The surface that this binder covers belongs to a helix-turn-helix transcriptional regulator from Micrococcales, a class of protein that typically binds DNA. It combines exposed helices with neighboring loops and a strand. Arginines give much of it a positive charge, while a few nonpolar side chains offer greasy footholds between them. The binder is an antibody Fv, with a heavy chain (HC) and a light chain (LC). Every structure and every binding outcome described here is computed, not measured.

Target sequence: MTTSISISRPTLNSIAERLAAIERDISSTRVPVLDSLLTPPALAGQLDVTERTLSEWRITGRGPAFIRLGKTVRYRSAAVEAWLLSQEHRSTSEEVRY

Starting binder, HC and then LC: VH: QVQLQQSGSELVRPGASVKLSCKASGYSDTDLAIHWVKQRPGQGLEWIGTIDLIDGDTYYDEKFKNKATLTVDTSSSTAFMQLSSLTSEDSAVYFCTRRVVDSGTNLPYDYWGQGTLVTVSA VL: QAVVTQESALTTSPGETVTLTCRSSTGAVTTNNYVNWVQEKPDHFFTGLIGDTSNRVPGVPARFSGSLIGHKAALTITGAQTEDESVYFCALWVNFRQVFGGGTKLTVL

The predicted pose of the binder on its target:
Amino acid sequence: MTTSISISRPTLNSIAERLAAIERDISSTRVPVLDSLLTPPALAGQLDVTERTLSEWRITGRGPAFIRLGKTVRYRSAAVEAWLLSQEHRSTSEEVRY
Amino acid sequence: QVQLQQSGSELVRPGASVKLSCKASGYSDTDLAIHWVKQRPGQGLEWIGTIDLIDGDTYYDEKFKNKATLTVDTSSSTAFMQLSSLTSEDSAVYFCTRRVVDSGTNLPYDYWGQGTLVTVSA
Amino acid sequence: QAVVTQESALTTSPGETVTLTCRSSTGAVTTNNYVNWVQEKPDHFFTGLIGDTSNRVPGVPARFSGSLIGHKAALTITGAQTEDESVYFCALWVNFRQVFGGGTKLTVL
């Protein structure tokens, strides 16, 4: 999913217009997050857990957030990363937020 | 709007079994599981377990895994809980509640059934 | 066995901010406890408010917020209204099971 664009040496306004056009094209044609999706087997391997553990987490409301399309389950990389960060126990700054 | 309709109240004898039902109407692809919760008079809530509406996978509180059996009929979107070897401790109102998935969040308990009263009496 | 403890009762007035808390006997409440808040309204009508510590169930008024405060889970109602008079339960994931607190009766006078 790669678009190559050759950028000439134009004015700053022309460059900004080209960047805005690229962003619109990417947004309008992008299939949502397909390259960043993990299957349950792939995620289980990365976390060193079983697929059954992932399934138990899903139905009990634990673990990373996921997408369910009928019987198909996928995990966004960003959701897994956010969940991993929430598993870390950190600094007094977390306590101060309370 | 999703609604959970539970079966009617039950009066049963000690040692018997009872099977409660919870029918989800307005089912969607975001519905994930039905959880079952027990409420005894004057007491709080106890989580019993959960069952996946699609494939019937279950997870139980250890306290209930020899008391409750959760099943699902996927064609009718109906979850069932069988309670066995009933005692007076099992007299309670039993609720079903659903869990849905939204991308980025896991939201338990957003809709609850009306409850089914089970009375165990000699 | 884990015990989840809530205030038994709290009183507030319309327009005031009130905070309900939820403590675990096993230690500090964290995001690993996947805190949920549930409201029981009169006529035994239960609805979900908050999941996963702070995520508001769709349709729940913005005055309800969930957070972690000083090793406890907290439900804050900013600008309480008379219809908020209810019993509020928290639920925590602890030791491979979900454990409910005893509930807080909130009175709004």

Residues are numbered sequentially along each chain. In the starting model, the HC loops surround target Ile59: Leu32 and Ala33 pack against it, and the side chains of His35 and Thr50 hydrogen-bond to its backbone. HC Asp52 forms a salt bridge with target Arg68, and HC Tyr59 lies against Glu56 and Thr60. On the LC side, Tyr34 and Trp93 pack on target Arg62, and Asn32 hydrogen-bonds to Gln87. This design is the first current lead.

**HC D29Y and HC I54E**

This step changes two HC residues. Asp29, in CDR-H1, only grazes target Arg68, while Ile54, in CDR-H2, packs on Lys71. When you put D29Y and I54E into the binder together, predicted affinity for the target falls sharply, and the current lead stays. Neither new side chain settles into a reliably modelled position. Losing an acid near Arg68 may contribute, but the contacts do not explain why a glutamate near Lys71 fails to compensate.

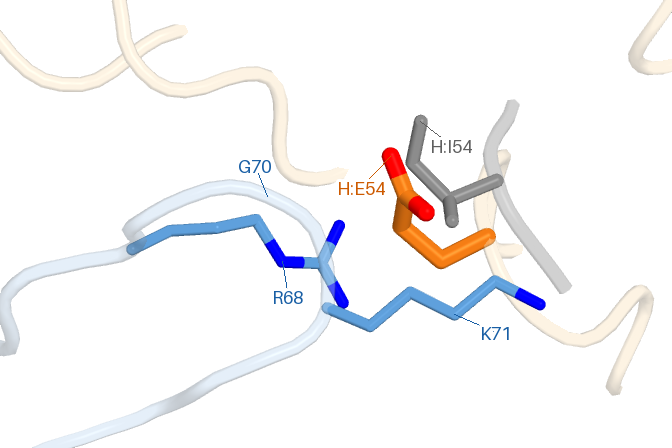
Close-up of HC I54E laid onto the earlier design's pose, with the old side chain gray, the new one orange, and target residues Arg68, Gly70 and Lys71 blue. These views use one predicted model apiece and draw its polar contacts as dashes; the text follows the consensus of the predictions, so the two can differ.

**HC Y59L and HC S103T**

Tyr59, in CDR-H2, packs on target Glu56 and Thr60. Ser103, in CDR-H3, has no steady partner on the target. Binding to the target is what is examined for the Y59L and S103T variant, and the predicted result is a loss relative to the current lead, which is kept. The model places neither replacement with confidence. A plausible reason is that leucine lacks both the aromatic ring and the polar hydroxyl that tyrosine brings to this mixed surface.

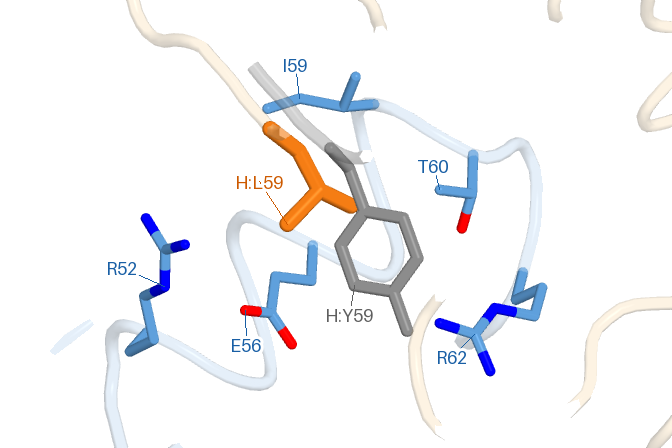
Close-up of HC Y59L, with target residues including Glu56, Ile59 and Thr60.

**HC D52G and LC F96N**

HC Asp52, in CDR-H2, packs on target Ile59 and forms the salt bridge with Arg68. LC Phe96, in CDR-L3, makes only slight contact with target Arg62. Scored together, D52G and F96N earn a verdict of predicted gain, and both swaps enter the current lead. Gly52 keeps only a light touch on Ile59, whereas Asn96 now hydrogen-bonds to Arg62. The polar asparagine probably suits that arginine better than phenylalanine does. The contacts do not show why losing the salt bridge is tolerated.

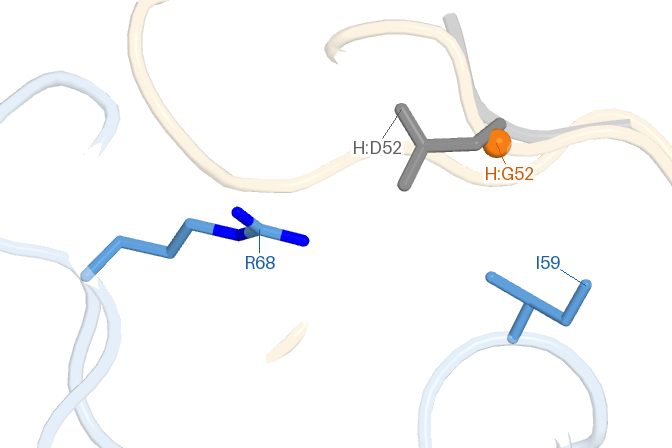
Close-up of HC D52G beside target residues Ile59 and Arg68.

**HC G104R and LC T31V**

HC Gly104, in CDR-H3, lightly touches target Ala65 and Phe66. LC Thr31, in CDR-L1, does the same to Ser86. Predicted affinity for the target after G104R and T31V is reduced, so neither swap is carried forward. Arg104 finds no steady contact, and Val31 still only brushes Ser86. A likely cause is the placing of a large, charged side chain beside nonpolar target residues, though the pair is not separated.

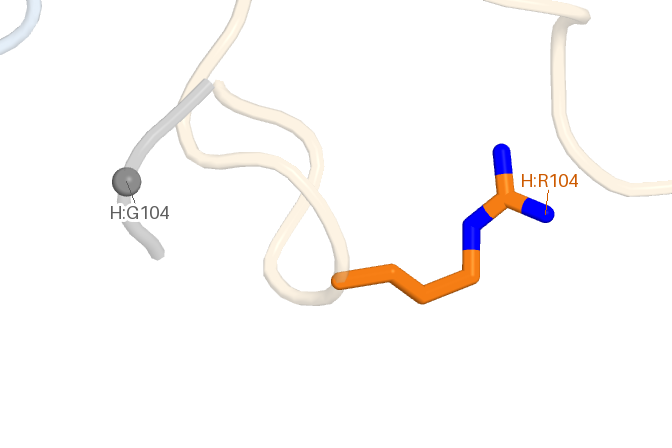
Close-up of HC G104R, with the old binder laid onto the new pose and no target residue close enough to be drawn.

**HC D31S and HC T50I**

Asp31, in CDR-H1, sits at the edge of target Arg68, and Thr50, in CDR-H2, packs on Ile59. Our calculations indicate that D31S and T50I together strongly disfavor complex formation with the target, and the current lead is unchanged. Ile50 still packs on Ile59, but Ser31 has no steady contact and the whole pose shifts. HC Asp57 gains a salt bridge with target Arg52, while Ala33 and His35 lose their contacts with Ile59, and Arg99 loses Gly61. The bulkier isoleucine may crowd this spot, and the missing acid near Arg68 may also matter.

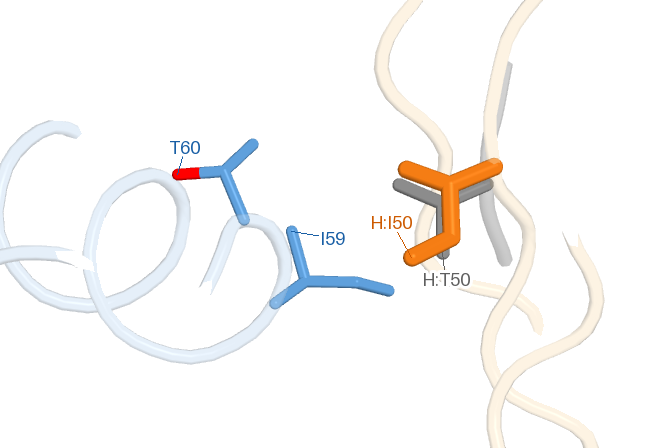
Close-up of HC T50I, with target residues Ile59 and Thr60.

**HC I54L and HC R99F**

In the current lead, Ile54 of CDR-H2 packs on target Arg68, and Arg99 of CDR-H3 packs on Gly61. When you put I54L and R99F into the binder, predicted affinity for the target rises, and both swaps are carried forward. Leu54 now packs on Lys71, and Phe99 reaches Ile59 as well as Gly61. The nonpolar aromatic ring is probably a better match for Ile59 than a charged arginine, although the gain belongs to the pair.

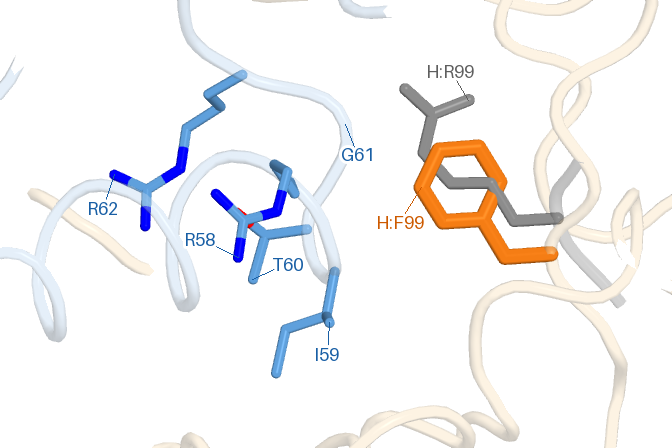
Close-up of HC R99F, with target residues including Ile59, Thr60 and Gly61.

**HC D29Y and LC N96G**

D29Y returns with a new partner. HC Asp29 now forms a salt bridge with target Arg68 and a hydrogen bond to it through its own backbone, while LC Asn96 hydrogen-bonds to Arg62. Binding is examined for the D29Y and N96G variant, and the predicted result is a loss relative to the current lead, which remains in place. Tyr29 makes no steady contact, and Gly96 only skims Arg62. Both swaps remove side chains suited to arginine, one by charge and one by polarity, which probably explains the drop.

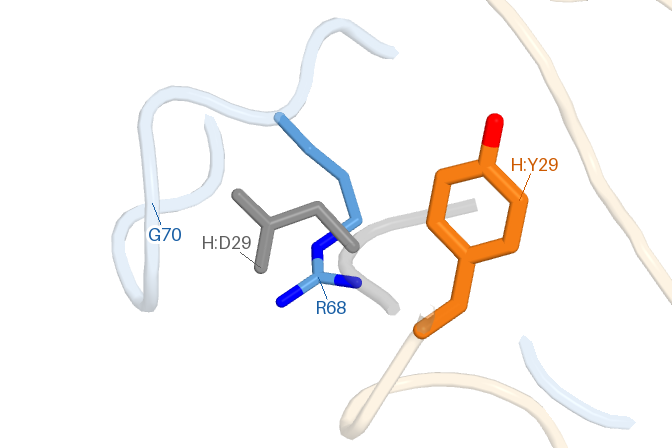
Close-up of HC D29Y near target residues Arg68 and Gly70.

**HC L54I and LC N32R**

HC Leu54 packs on target Lys71, and LC Asn32, in CDR-L1, hydrogen-bonds to Gln87. Scored as a pair, L54I and N32R receive a neutral verdict: predicted binding is about the same, and the current lead is retained. Ile54 packs on both Arg68 and Lys71. Arg32 packs on Gln87, hydrogen-bonds to His89 and forms a salt bridge with Glu95. These contacts look richer, and they do not explain the absence of a gain.

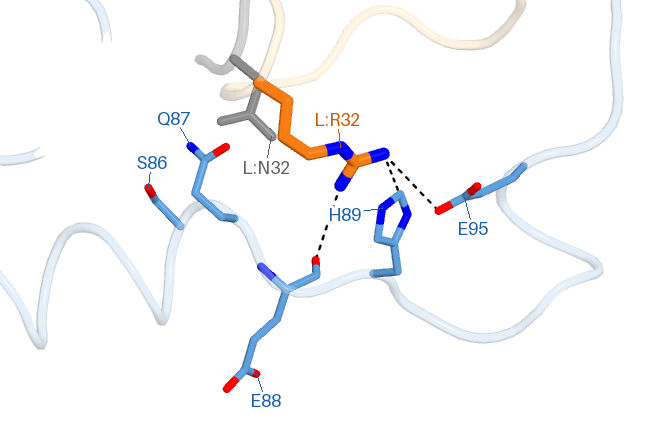
Close-up of LC N32R, with target residues including Gln87, His89 and Glu95.

**HC G104S and LC Y34P**

HC Gly104 again makes only light contact with target Ala65 and Phe66. LC Tyr34, in CDR-L1, does much more: it packs on Arg62, and its side chain hydrogen-bonds to Trp83 and to the backbone of Gly63. Predicted affinity for the target after G104S and Y34P is greatly reduced, and both swaps are dropped. Neither new residue is placed with confidence. Proline has no aromatic ring and no side-chain hydrogen-bonding group, so it probably cannot replace tyrosine here.

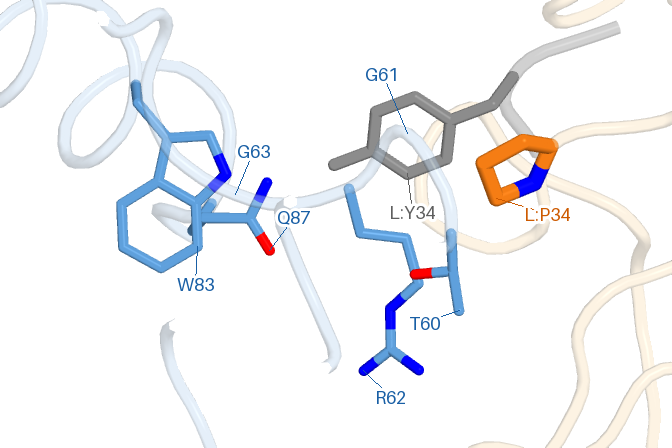
Close-up of LC Y34P, with target residues including Arg62, Gly63 and Trp83.

**HC D57I and LC Y34H**

HC Asp57, in CDR-H2, packs on target Arg52, forms a salt bridge with it and hydrogen-bonds to Ser55. LC Tyr34 has the same contacts as in the previous step. Our calculations indicate that D57I and Y34H together favor complex formation with the target, and both join the current lead. Ile57 packs on Arg52 and Ser55, while His34 packs on Arg62 and hydrogen-bonds to the backbone of Gly61. Nearby, HC Asp55 gains a salt bridge with Arg58 and a hydrogen bond to Ser55, and Leu54 gains packing on Arg68. Asp55 may thus make up for the acid lost at position 57.

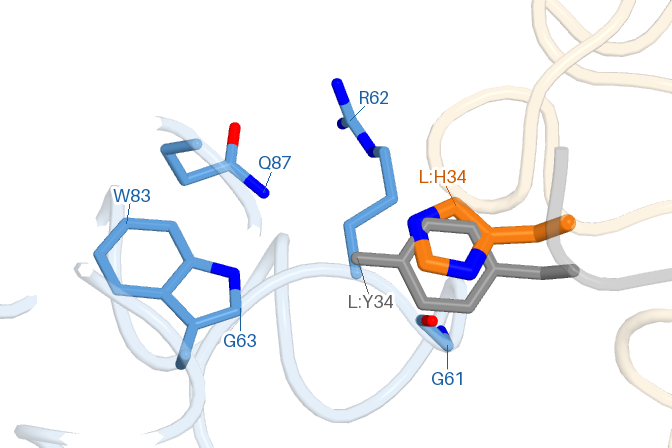
Close-up of LC Y34H, with target residues including Gly61, Arg62 and Trp83.

**HC T58W and LC N32Q**

HC Thr58, in CDR-H2, hydrogen-bonds to target Arg52 through its backbone. The side chain of LC Asn32 hydrogen-bonds to Gln87 and to the backbone of Ser86. When you put T58W and N32Q into the binder, predicted affinity for the target falls, and the current lead stands. Trp58 keeps the backbone bond and adds packing on Arg52, and Gln32 still hydrogen-bonds to Ser86 and Gln87. Elsewhere, HC Asp29 and Leu54 lose contacts with Arg68, and Asp55 loses its bond to Ser55. The size of tryptophan may disturb its neighbors.

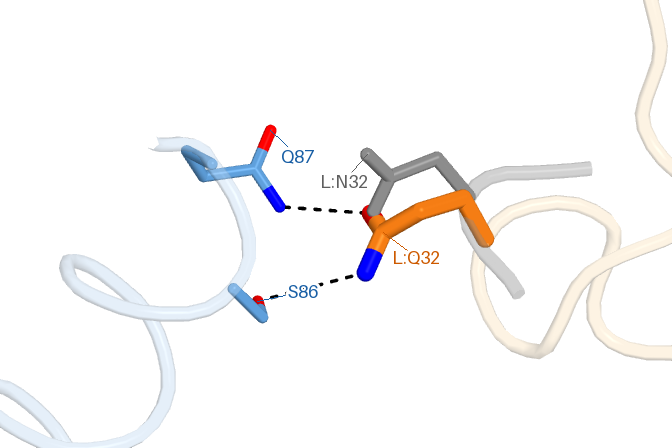
Close-up of LC N32Q, with target residues Ser86 and Gln87.

**HC D29G and HC D55F**

Asp29 hydrogen-bonds to target Arg68 through its backbone, and Asp55, in CDR-H2, pairs with Arg58 and hydrogen-bonds to Ser55. Binding is examined for the D29G and D55F variant, and the predicted result is a large loss relative to the current lead, which is kept. Gly29 has no steady contact, Phe55 only grazes Lys71, and the pose shifts. LC Asn32 also loses its bond to the backbone of Ser86. Removing negative charge from an arginine-rich surface is the likely reason.

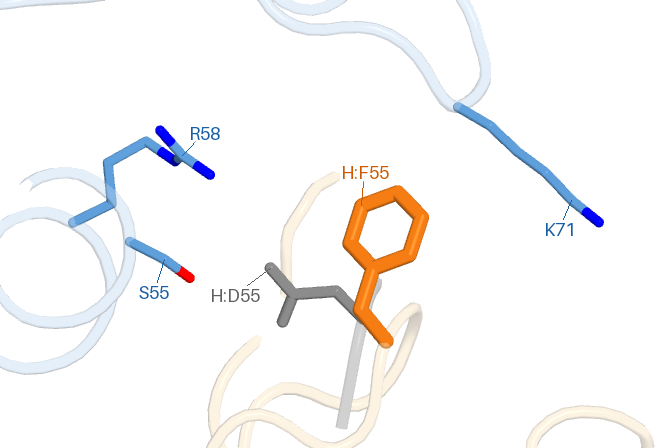
Close-up of HC D55F, with target residues Ser55, Arg58 and Lys71.

**HC G52D and HC F99T**

G52D restores the starting aspartate at a position where glycine now lightly touches target Ile59. Phe99, in CDR-H3, packs on Ile59, Thr60 and Gly61. Scored together, G52D and F99T draw a verdict of large predicted loss, and neither is adopted. Both new side chains lack a dependable modelled position. Threonine is smaller and more polar than phenylalanine, so it probably covers Ile59 less well, but the share due to Asp52 is unknown.

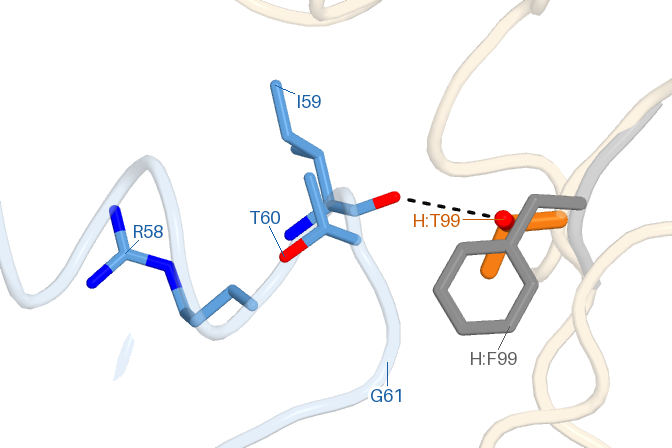
Close-up of HC F99T, with target residues including Ile59, Thr60 and Gly61.

**HC T58K and HC F99L**

Thr58 again offers its backbone to target Arg52, and Phe99 packs on Ile59, Thr60 and Gly61. Predicted affinity for the target after T58K and F99L is essentially unchanged, and the current lead is retained. Lys58 keeps the backbone bond. Leu99 still packs on Ile59 and Thr60 but not on Gly61, while HC Ile57 gains contact with Ile59. Leucine is nonpolar like phenylalanine, which may be why it serves nearly as well.

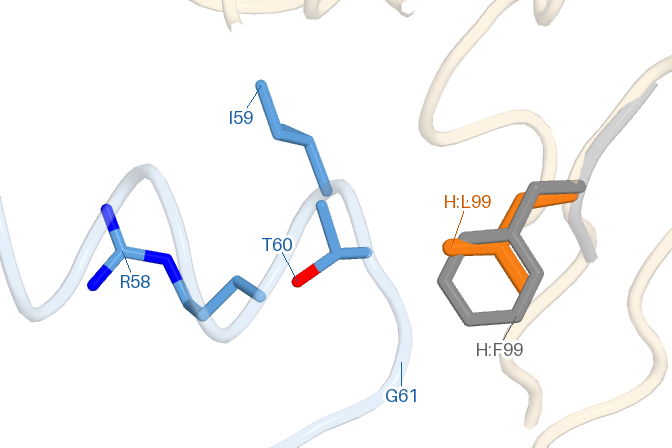
Close-up of HC F99L, with target residues including Ile59, Thr60 and Gly61.

**HC T50I and HC Y59M**

Both residues lie in CDR-H2: Thr50 packs on target Ile59, and Tyr59 on Glu56 and Thr60. Our calculations indicate that T50I and Y59M together disfavor complex formation with the target, so the current lead holds. Ile50 packs on Ile59 and Thr60, and Met59 still packs on Glu56 and Thr60. HC Asp29 also gains packing on Arg68. However, HC His35 loses its bond to the backbone of Ile59, Ile57 loses Ser55, and LC Asn32 loses the backbone of Ser86. The added bulk at position 50 may again be poorly accommodated.

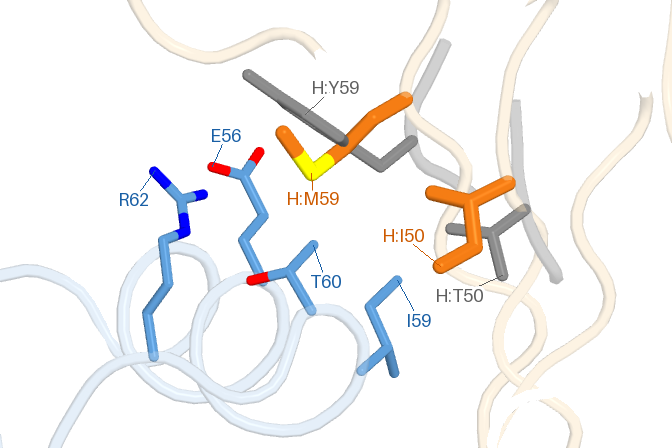
Close-up of HC T50I and HC Y59M, with target residues including Glu56, Ile59 and Thr60.

**The final design and what the target wants**

The overall best is the lead set by D57I and Y34H. It carries HC D52G, I54L, D57I and R99F with LC Y34H and F96N, and it is predicted to bind far better than the start.

Final binder, HC and then LC: VH: QVQLQQSGSELVRPGASVKLSCKASGYSDTDLAIHWVKQRPGQGLEWIGTIGLLDGITYYDEKFKNKATLTVDTSSSTAFMQLSSLTSEDSAVYFCTRFVVDSGTNLPYDYWGQGTLVTVSA VL: QAVVTQESALTTSPGETVTLTCRSSTGAVTTNNHVNWVQEKPDHFFTGLIGDTSNRVPGVPARFSGSLIGHKAALTITGAQTEDESVYFCALWVNNRQVFGGGTKLTVL

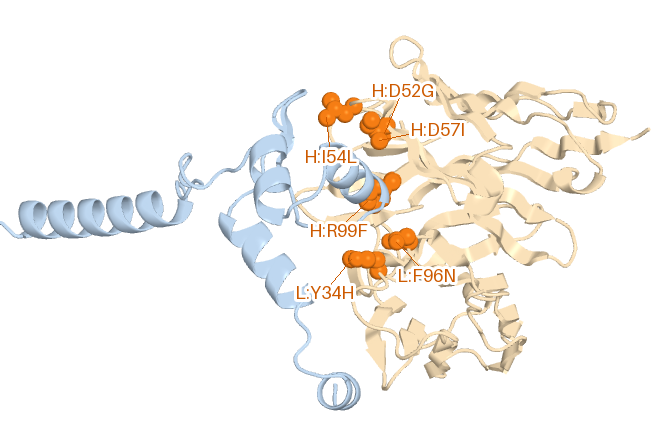
The whole final complex, with the target pale blue, the binder pale orange, and the side chains that differ from the start shown as orange spheres.

The predictions favor a nonpolar center on target Ile59. HC position 99 wants a sizeable nonpolar side chain: phenylalanine arrives with a gain and leucine holds level, while threonine appears in a losing pair. Position 50 seems best left as threonine, since isoleucine occurs only in losing pairs. HC Ala33 and His35 also serve this center in the final model, though neither is varied.

Around that center, the arginines favor well-placed acids and polar groups. HC Asp29 and Asp55 are worth keeping, and LC position 96 favors asparagine. Acids are not welcome everywhere, however: glycine at HC 52 and isoleucine at HC 57 both arrive with gains. HC position 54 favors leucine or isoleucine over glutamate.

At the edges, HC Tyr59 appears preferable to leucine or methionine, and LC position 34 favors an aromatic side chain that can also hydrogen-bond. LC position 32 accepts asparagine or arginine. The predictions advise against proline at LC 34, side chains larger than glycine at HC 104, and tryptophan at HC 58. Because every step pairs two swaps, these single-position lessons remain inferences.